# Designing a minibinder for an ArsR-type protein

The target is an HTH arsR-type domain-containing protein from Pseudomonadota.

Target sequence: MKTNEIAKILAELGNETRLEIFRLLVKVGMPGISIGEIGKRMSLPASTLAFHLKGLMAAELITQEKSGRTVMCCANLSTLTYVIHVLATECCIEQKELVND

Starting binder sequence: DSYADAFYMIYQLFEKSEDKEEFAEALKEFMEDFIKEGDDPYELLSEIDKSIKQLEEEAKNDPDAKEYLKKVYKIKKILEKVIEELENQ

Here is the predicted structure of the unmutated complex.
């Protein structure tokens, strides 16, 4: 995963409103909650909420499932876990000792 | 009771449409069903106006919010025309 891809994912969570939405969805777990319920719990107007959900979706930090007039949202922890894992596995690789024959 | 799901769907219609006329036709059809199901188009406009106030503040420091807000203004203008047309039927 390239630095710019990681930066885009982390930048979405750098917004306080999107971070709070993400934290709410993490706490809720499966099967998620509707966009309407997110708006109620966060006290967010409709198009403001849509803006933030669009950003989270683009970063694959949430998933959505439509059912009629309702859109259910769930956190996608795999995206965040993968970013953290990639960065953490780079720890100390320059401290490798020289390979001897 | 939240119109957030409705606006999200309207926004998706806007993104899918090739031009203003195609969007207006799709939006009119959507709004006919919205009204028939007992939902209030003026409450939807009120929710959009609240969002615009918040987005204008975010747009000061967020280029993505600024670009999104341009789309919200366009959606609102077309939505107002569609609501007026439906009231005259």
């Amino acid at each position: 995963m390239k630095t710019n891809e990681i930066a885009k994912i982390l930048a979405e969570l750098g917004n306080e409103t999107r971070l709070e939405i993400f934290r709410l969805l993490v706490k809720v777990g499966m099967p998620g909650i509707s966009i309407g319920e997110i708006g109620k719990r966060m006290s967010l107007p409709a198009s403001t909420l849509a803006f933030h959900l669009k950003g989270l979706m683009a970063a694959e930090l949430i998933t959505q499932e439509k059912s009629g007039r309702t859109v259910m949202c769930c956190a996608n922890l795999s995206t965040l876990t993968y970013v953290i894992h990639v960065l953490a596995t780079e720890c100390c690789i320059e401290q490798k000792e020289l390979v001897n024959d | 009771d939240s119109y957030a799901d409705a606006f999200y769907m309207i926004y998706q219609l806007f993104e899918k449409s090739e031009d203003k006329e195609e969007f207006a036709e799709a939006l009119k059809e959507f709004m006919e069903d919205f009204i028939k199901e007992g939902d209030d188009p003026y409450e939807l406009l009120s929710e959009i106006d609240k969002s615009i106030k918040q987005l204008e503040e975010e747009a000061k420091n967020d280029p993505d919010a600024k670009e999104y807000l341009k789309k919200v203004y366009k959606i609102k203008k077309i939505l107002e025309k569609v609501i007026e047309e439906l009231e005259n039927q």

All structures and outcomes here are computed rather than measured, with each edit judged by its predicted interface.

## Helix 3 and the start of helix 1

What does I48L do in the binder's helix 3? It comes out behind the starting design in the prediction and is dropped. Binder I48 only grazes target S47, and with leucine the complex cannot be modelled with confidence. That faint original contact does not explain the result.

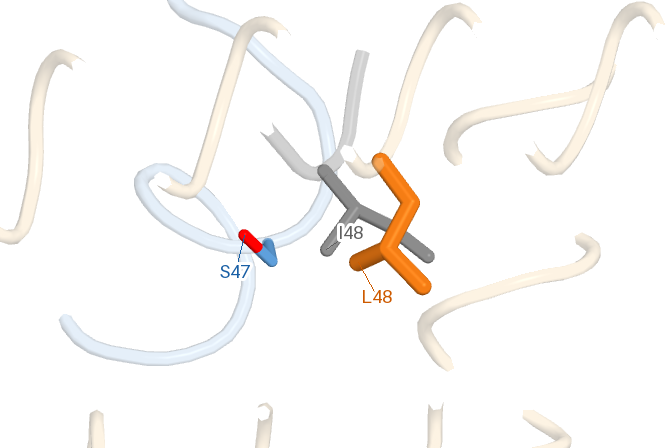
Binder edit I48L beside target S47, with the old side chain in gray, the new one in orange and the target in blue. In every panel, a dashed line is a polar contact in that particular model; some don't hold up in repeat predictions, and the text doesn't count them.

How does the longer acid of D5E fare in helix 1? The prediction puts it about level with the starting design, so D5 stays. Either acid rests against target I35 and hydrogen-bonds to the backbone of target G36 and V71, which suggests that the site can accept a carboxylate at either length. Binder Q12 loses its hydrogen bond to target K66 at no evident cost.

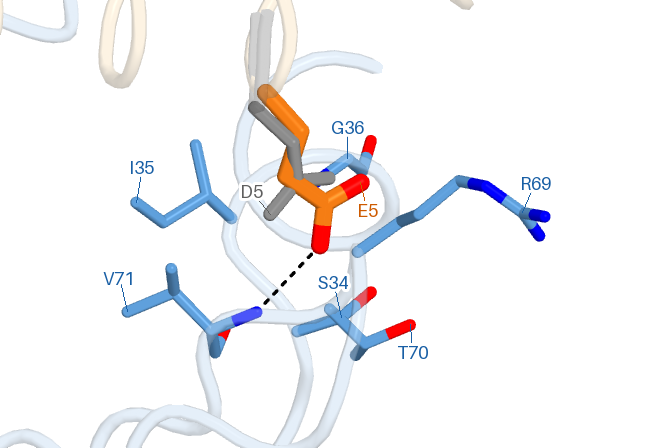
D5E among target S34, I35, G36, R69, T70 and V71.

## Across helices 2, 3 and 4

What happens when F34Y+Y68F adds a hydroxyl in helix 2 and removes one in helix 4? The pair comes out ahead in the prediction, and both edits enter the best design so far. Binder position 34 just brushes target R69 before and after. Binder Y68 lies against target S47 and F51 and hydrogen-bonds to the S47 backbone, whereas F68 sits against target A50, F51 and K54, where a nonpolar ring plausibly fits well.

Elsewhere, binder D5 gains target T70, while binder K50 leaves target P45 and binder S51 leaves target T48. Since the edits arrive together, neither can take the credit alone.

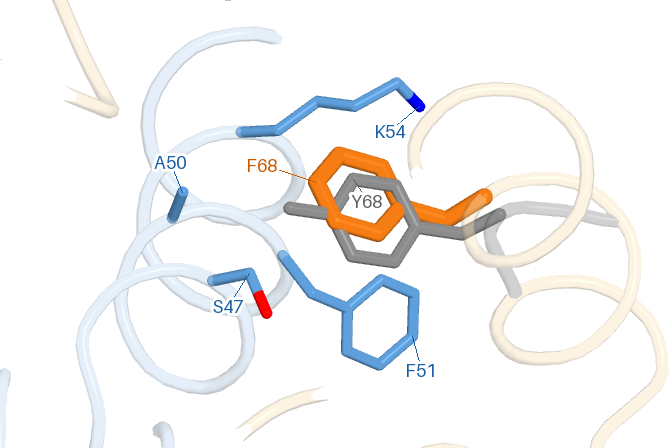
Y68F with target S47, A50, F51 and K54.

Does Q54D, a shorter and charged side chain in helix 3, make a difference? The predicted result is about even, and Q54 is retained. Binder Q54 touches target P45 and T48, while aspartate keeps only P45. A hydrogen bond also appears between binder E58 and target N15, but the exchange brings no clear net benefit.

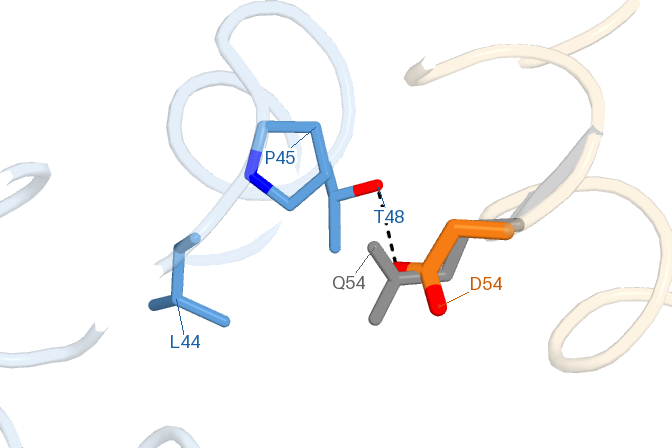
Q54D near target L44, P45 and T48.

What follows when F68M replaces the helix 4 ring with a flexible chain? The design falls far behind in the prediction, so F68 stays. Methionine touches target S47 and F51 but gives up the ring's contacts with target A50 and K54. Helix 3 loses contacts too, including that of binder L55 with target F51, and a new salt bridge from binder E15 to target K54 does not compensate. This patch seems to favor a broad, flat ring over hydrophobicity alone.

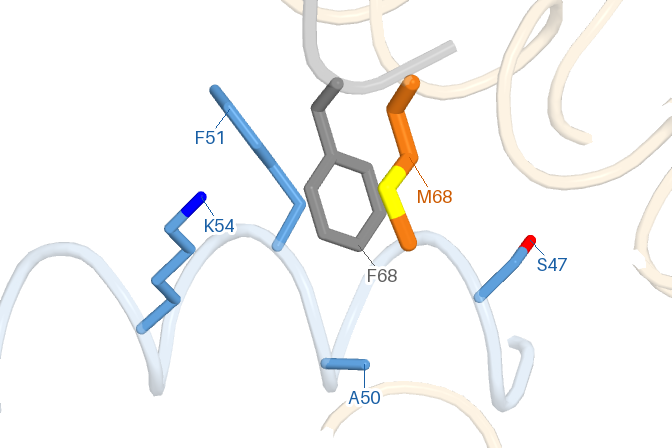
F68M against target S47, A50, F51 and K54.

## Helix 1 and the polar edges of the interface

How does the interface respond to the larger ring of Y8W? This round comes out ahead in the prediction, and W8 joins the best design so far. In helix 1, binder Y8 contacts target I35, A50 and L53 and hydrogen-bonds to target Q64. Tryptophan does the same and also reaches target K54, M57 and V71, while binder Q12 gains its own hydrogen bond to target Q64. The indole probably fills this largely nonpolar surface better while still offering a hydrogen-bond donor.

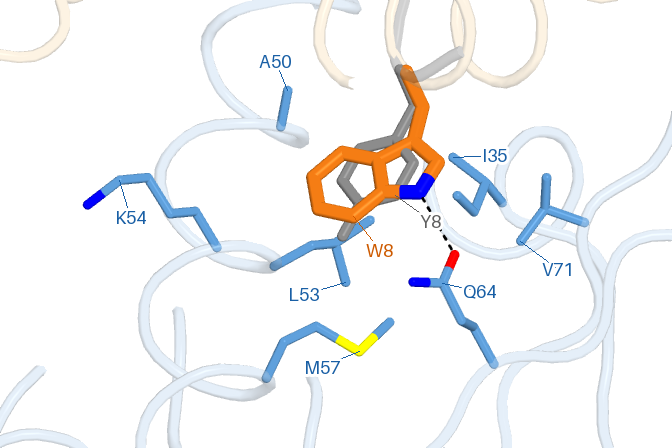
Y8W surrounded by target I35, A50, L53, K54, M57, Q64 and V71.

What comes of reversing a charge in helix 3 with E58K? The prediction places it behind, and E58 remains. The glutamate lightly touches target T48, F51 and H52, and lysine skims only T48 and H52. Binder Q12 also loses its hydrogen bond to target Q64. An acid may be the better neighbor for the target's histidine, though such light contacts make this a tentative reading.

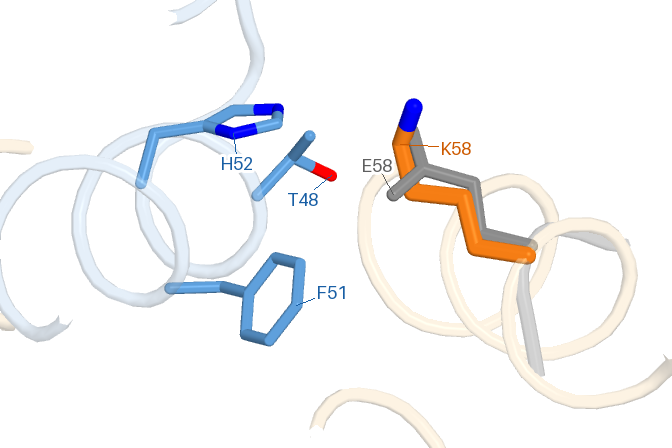
E58K near target T48, F51 and H52.

What if D5V puts a small nonpolar side chain near the start of helix 1? It comes out behind in the prediction and is set aside. Valine still meets target I35, but its side chain cannot make aspartate's hydrogen bonds to the backbone of target G36 and V71. Binder A4 also slips off target I35, and binder M9 off target V71. Given that glutamate is tolerated, the carboxylate appears to be what anchors this end of the helix.

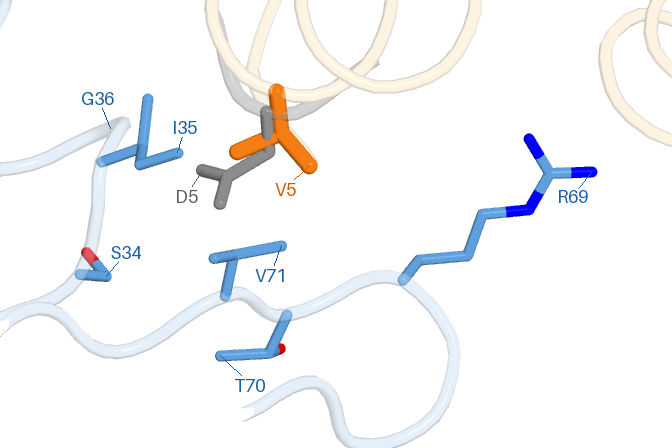
D5V among target S34, I35, G36, R69, T70 and V71.

Where does F7I, a ring traded for a branched chain in helix 1, leave the design? It moves ahead in the prediction, so I7 is carried forward. Binder F7 spans target A46, S47 and A50, but isoleucine touches only A46. Binder Y11 shifts from target K54 onto target S47 and A50, forming a hydrogen bond with the serine. That new bond may outweigh what is lost, including a hydrogen bond from binder S51 to the backbone of target A46.

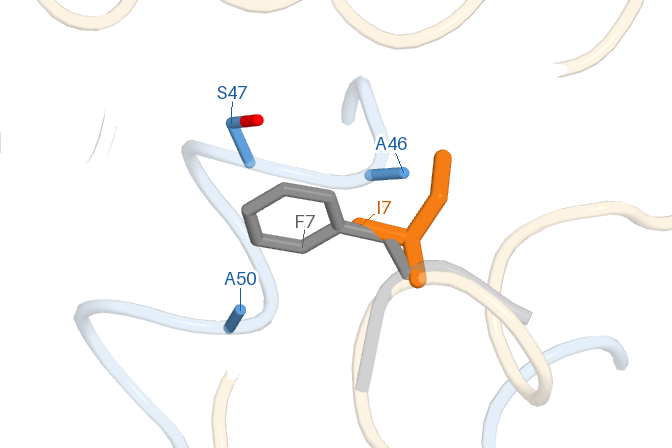
F7I beside target A46, S47 and A50.

What is the effect of removing a charge from helix 2 with E37Q? The prediction hardly moves, and the edit is not kept. Binder E37 is only just in reach of target R69, whereas glutamine lies against it and forms a hydrogen bond. An added polar contact need not improve a design, perhaps because it replaces bonds that both partners could make with water.

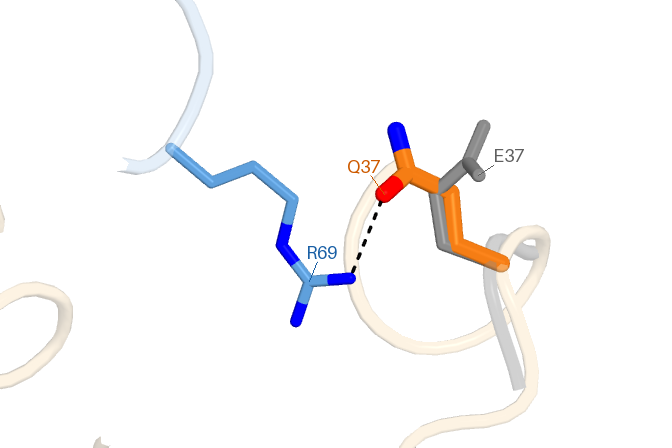
E37Q next to target R69.

How does A4T, a slightly larger side chain early in helix 1, compare? It finishes about level in the prediction, leaving A4 in place. Alanine touches target I35, and threonine extends that contact to target G36 and A46. There seems to be room for the extra atoms, but little reward for filling it.

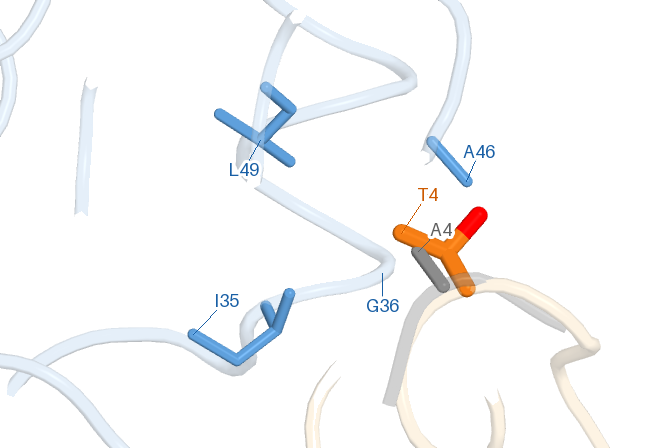
A4T with target I35, G36, A46 and L49.

What happens when I7W returns a ring to binder position 7? The result is a near tie in the prediction, and I7 stays. Tryptophan keeps the contact with target A46 and hydrogen-bonds to target S47. Binder Y11 gives up its own bond to that serine and moves back to target K54.

Small size alone therefore cannot explain why isoleucine outperforms phenylalanine. A reading that fits all three is that helix 1 benefits from a hydrogen bond to target S47, whether binder Y11 or W7 supplies it.

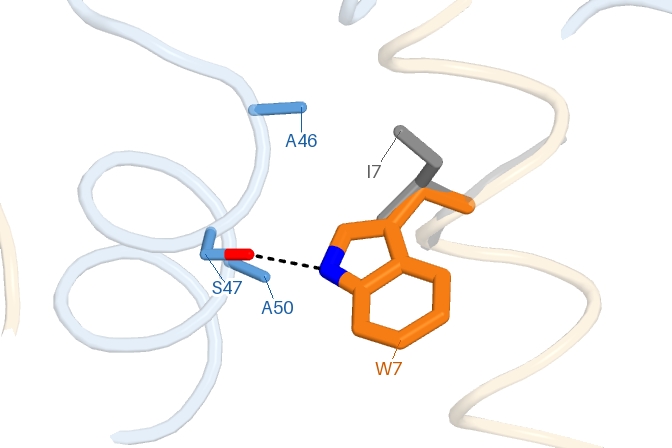
I7W beside target A46, S47 and A50.

How does helix 1 take the aromatic side chain of D5Y? The design lands far behind in the prediction, and D5 is kept. In the best design so far, the aspartate hydrogen-bonds to the backbone of target I35, G36 and V71 and touches target T70. Tyrosine forms none of those bonds and lies against target K66, R69 and V71, while binder M9 loses its hold on the latter two. As with valine, the missing carboxylate is a likely cause, and crowding out M9 may add to the cost.

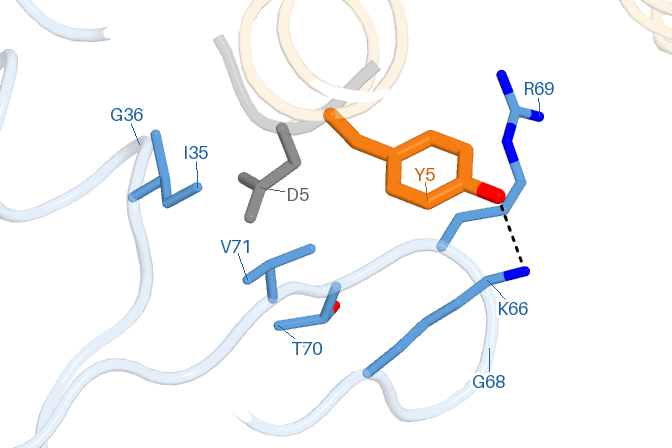
D5Y among target I35, G36, K66, G68, R69, T70 and V71.

## Helices 3 and 4 around target S47 and F51

What does the added bulk of A65V do in helix 4? It comes out behind in the prediction, so alanine remains. Both side chains touch target F51, but with valine, binder S51 loses target P45 and A46 and a hydrogen bond to target S47. New contacts from binder E15 to target K54 and binder E37 to target R69 do not make up for this. The larger residue may nudge helix 3 out of its close fit.

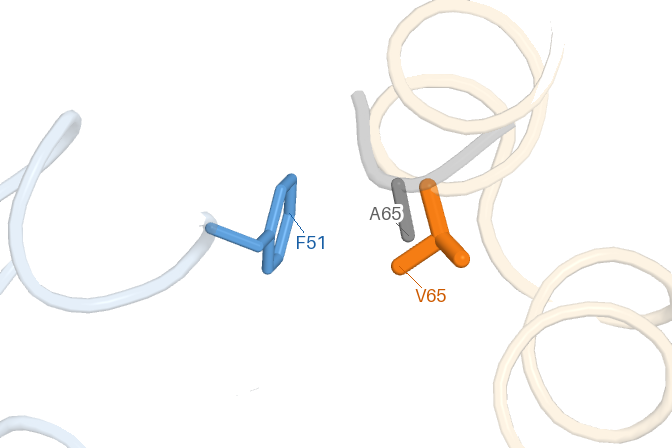
A65V against target F51.

And what about S51H, in the middle of helix 3? The prediction leaves it far behind, and it is discarded. Binder S51 nestles against target P45, A46 and S47, hydrogen-bonding to both the backbone and the side chain of S47. Histidine retains only the P45 contact, and binder Y11 and L55 also lose touch with target S47. The ring is probably too large for a spot that suits a small hydroxyl.

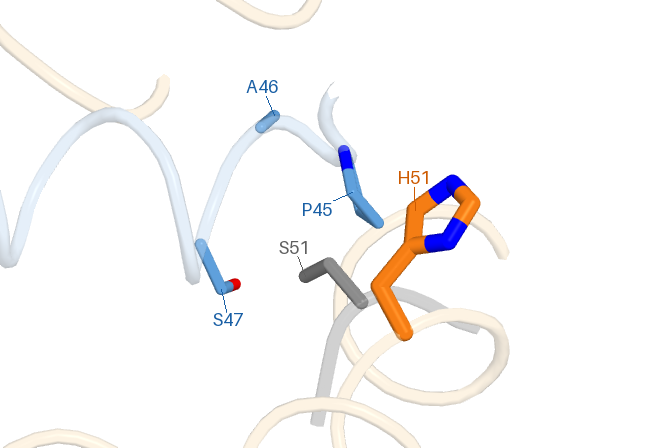
S51H with target P45, A46 and S47.

How does V72F, which adds a ring to helix 4, turn out? It comes out far behind in the prediction, and V72 stays. Valine only brushes target S47, while phenylalanine presses against target S47 and A50. Binder Y11 loses its contact and hydrogen bond with that serine, and binder W8 no longer packs against target Q64. The new ring seems to gain its contacts by taking space that helix 1 uses better.

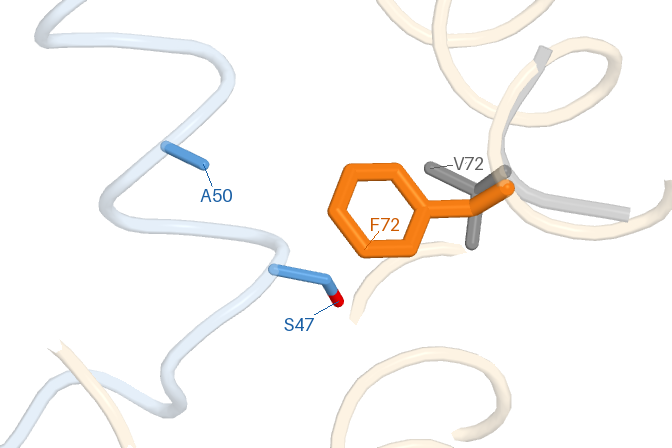
V72F beside target S47 and A50.

## What this target wants from a binder

The best design overall carries F7I+Y8W+F34Y+Y68F. It comes out far ahead of the starting design in the prediction, and its interface is modelled with confidence.

Final binder sequence: DSYADAIWMIYQLFEKSEDKEEFAEALKEFMEDYIKEGDDPYELLSEIDKSIKQLEEEAKNDPDAKEFLKKVYKIKKILEKVIEELENQ

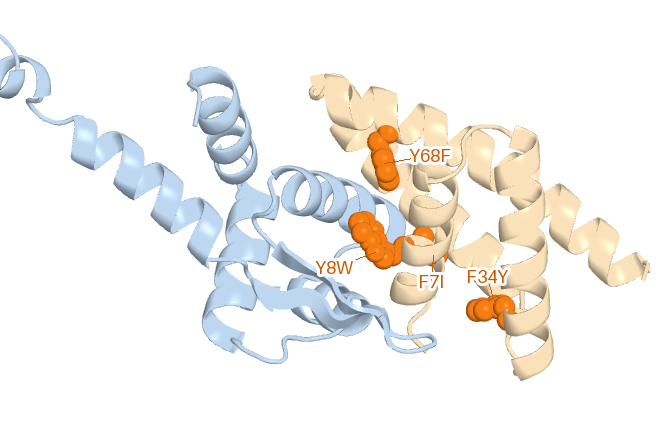
The whole final complex, with the target in pale blue, the binder in pale orange and the side chains changed by F7I+Y8W+F34Y+Y68F as orange spheres.

On the binder's helix 1, the predictions favor an acid at position 5 to hydrogen-bond with the target backbone around G36 and V71. They favor tryptophan at position 8, covering target I35, A50, L53 and M57 while bonding to target Q64. At binder position 7, isoleucine and tryptophan do about equally well, each accompanied by a hydrogen bond from helix 1 to target S47.

On helices 3 and 4, they favor a small serine at binder position 51 against target S47, and phenylalanine at position 68 against target A50, F51 and K54. F68 is strongly preferred to methionine, although its advantage over tyrosine is seen only together with F34Y. Glutamate is preferred to lysine at binder position 58, near target H52.

The predictions argue against removing the acid at binder position 5, adding bulk at positions 51, 65 or 72, and replacing I48 with leucine. Extra contacts from binder positions 4 and 37 bring no clear gain. A larger side chain is favored here when it covers more of the target while preserving the hydrogen bonds around it.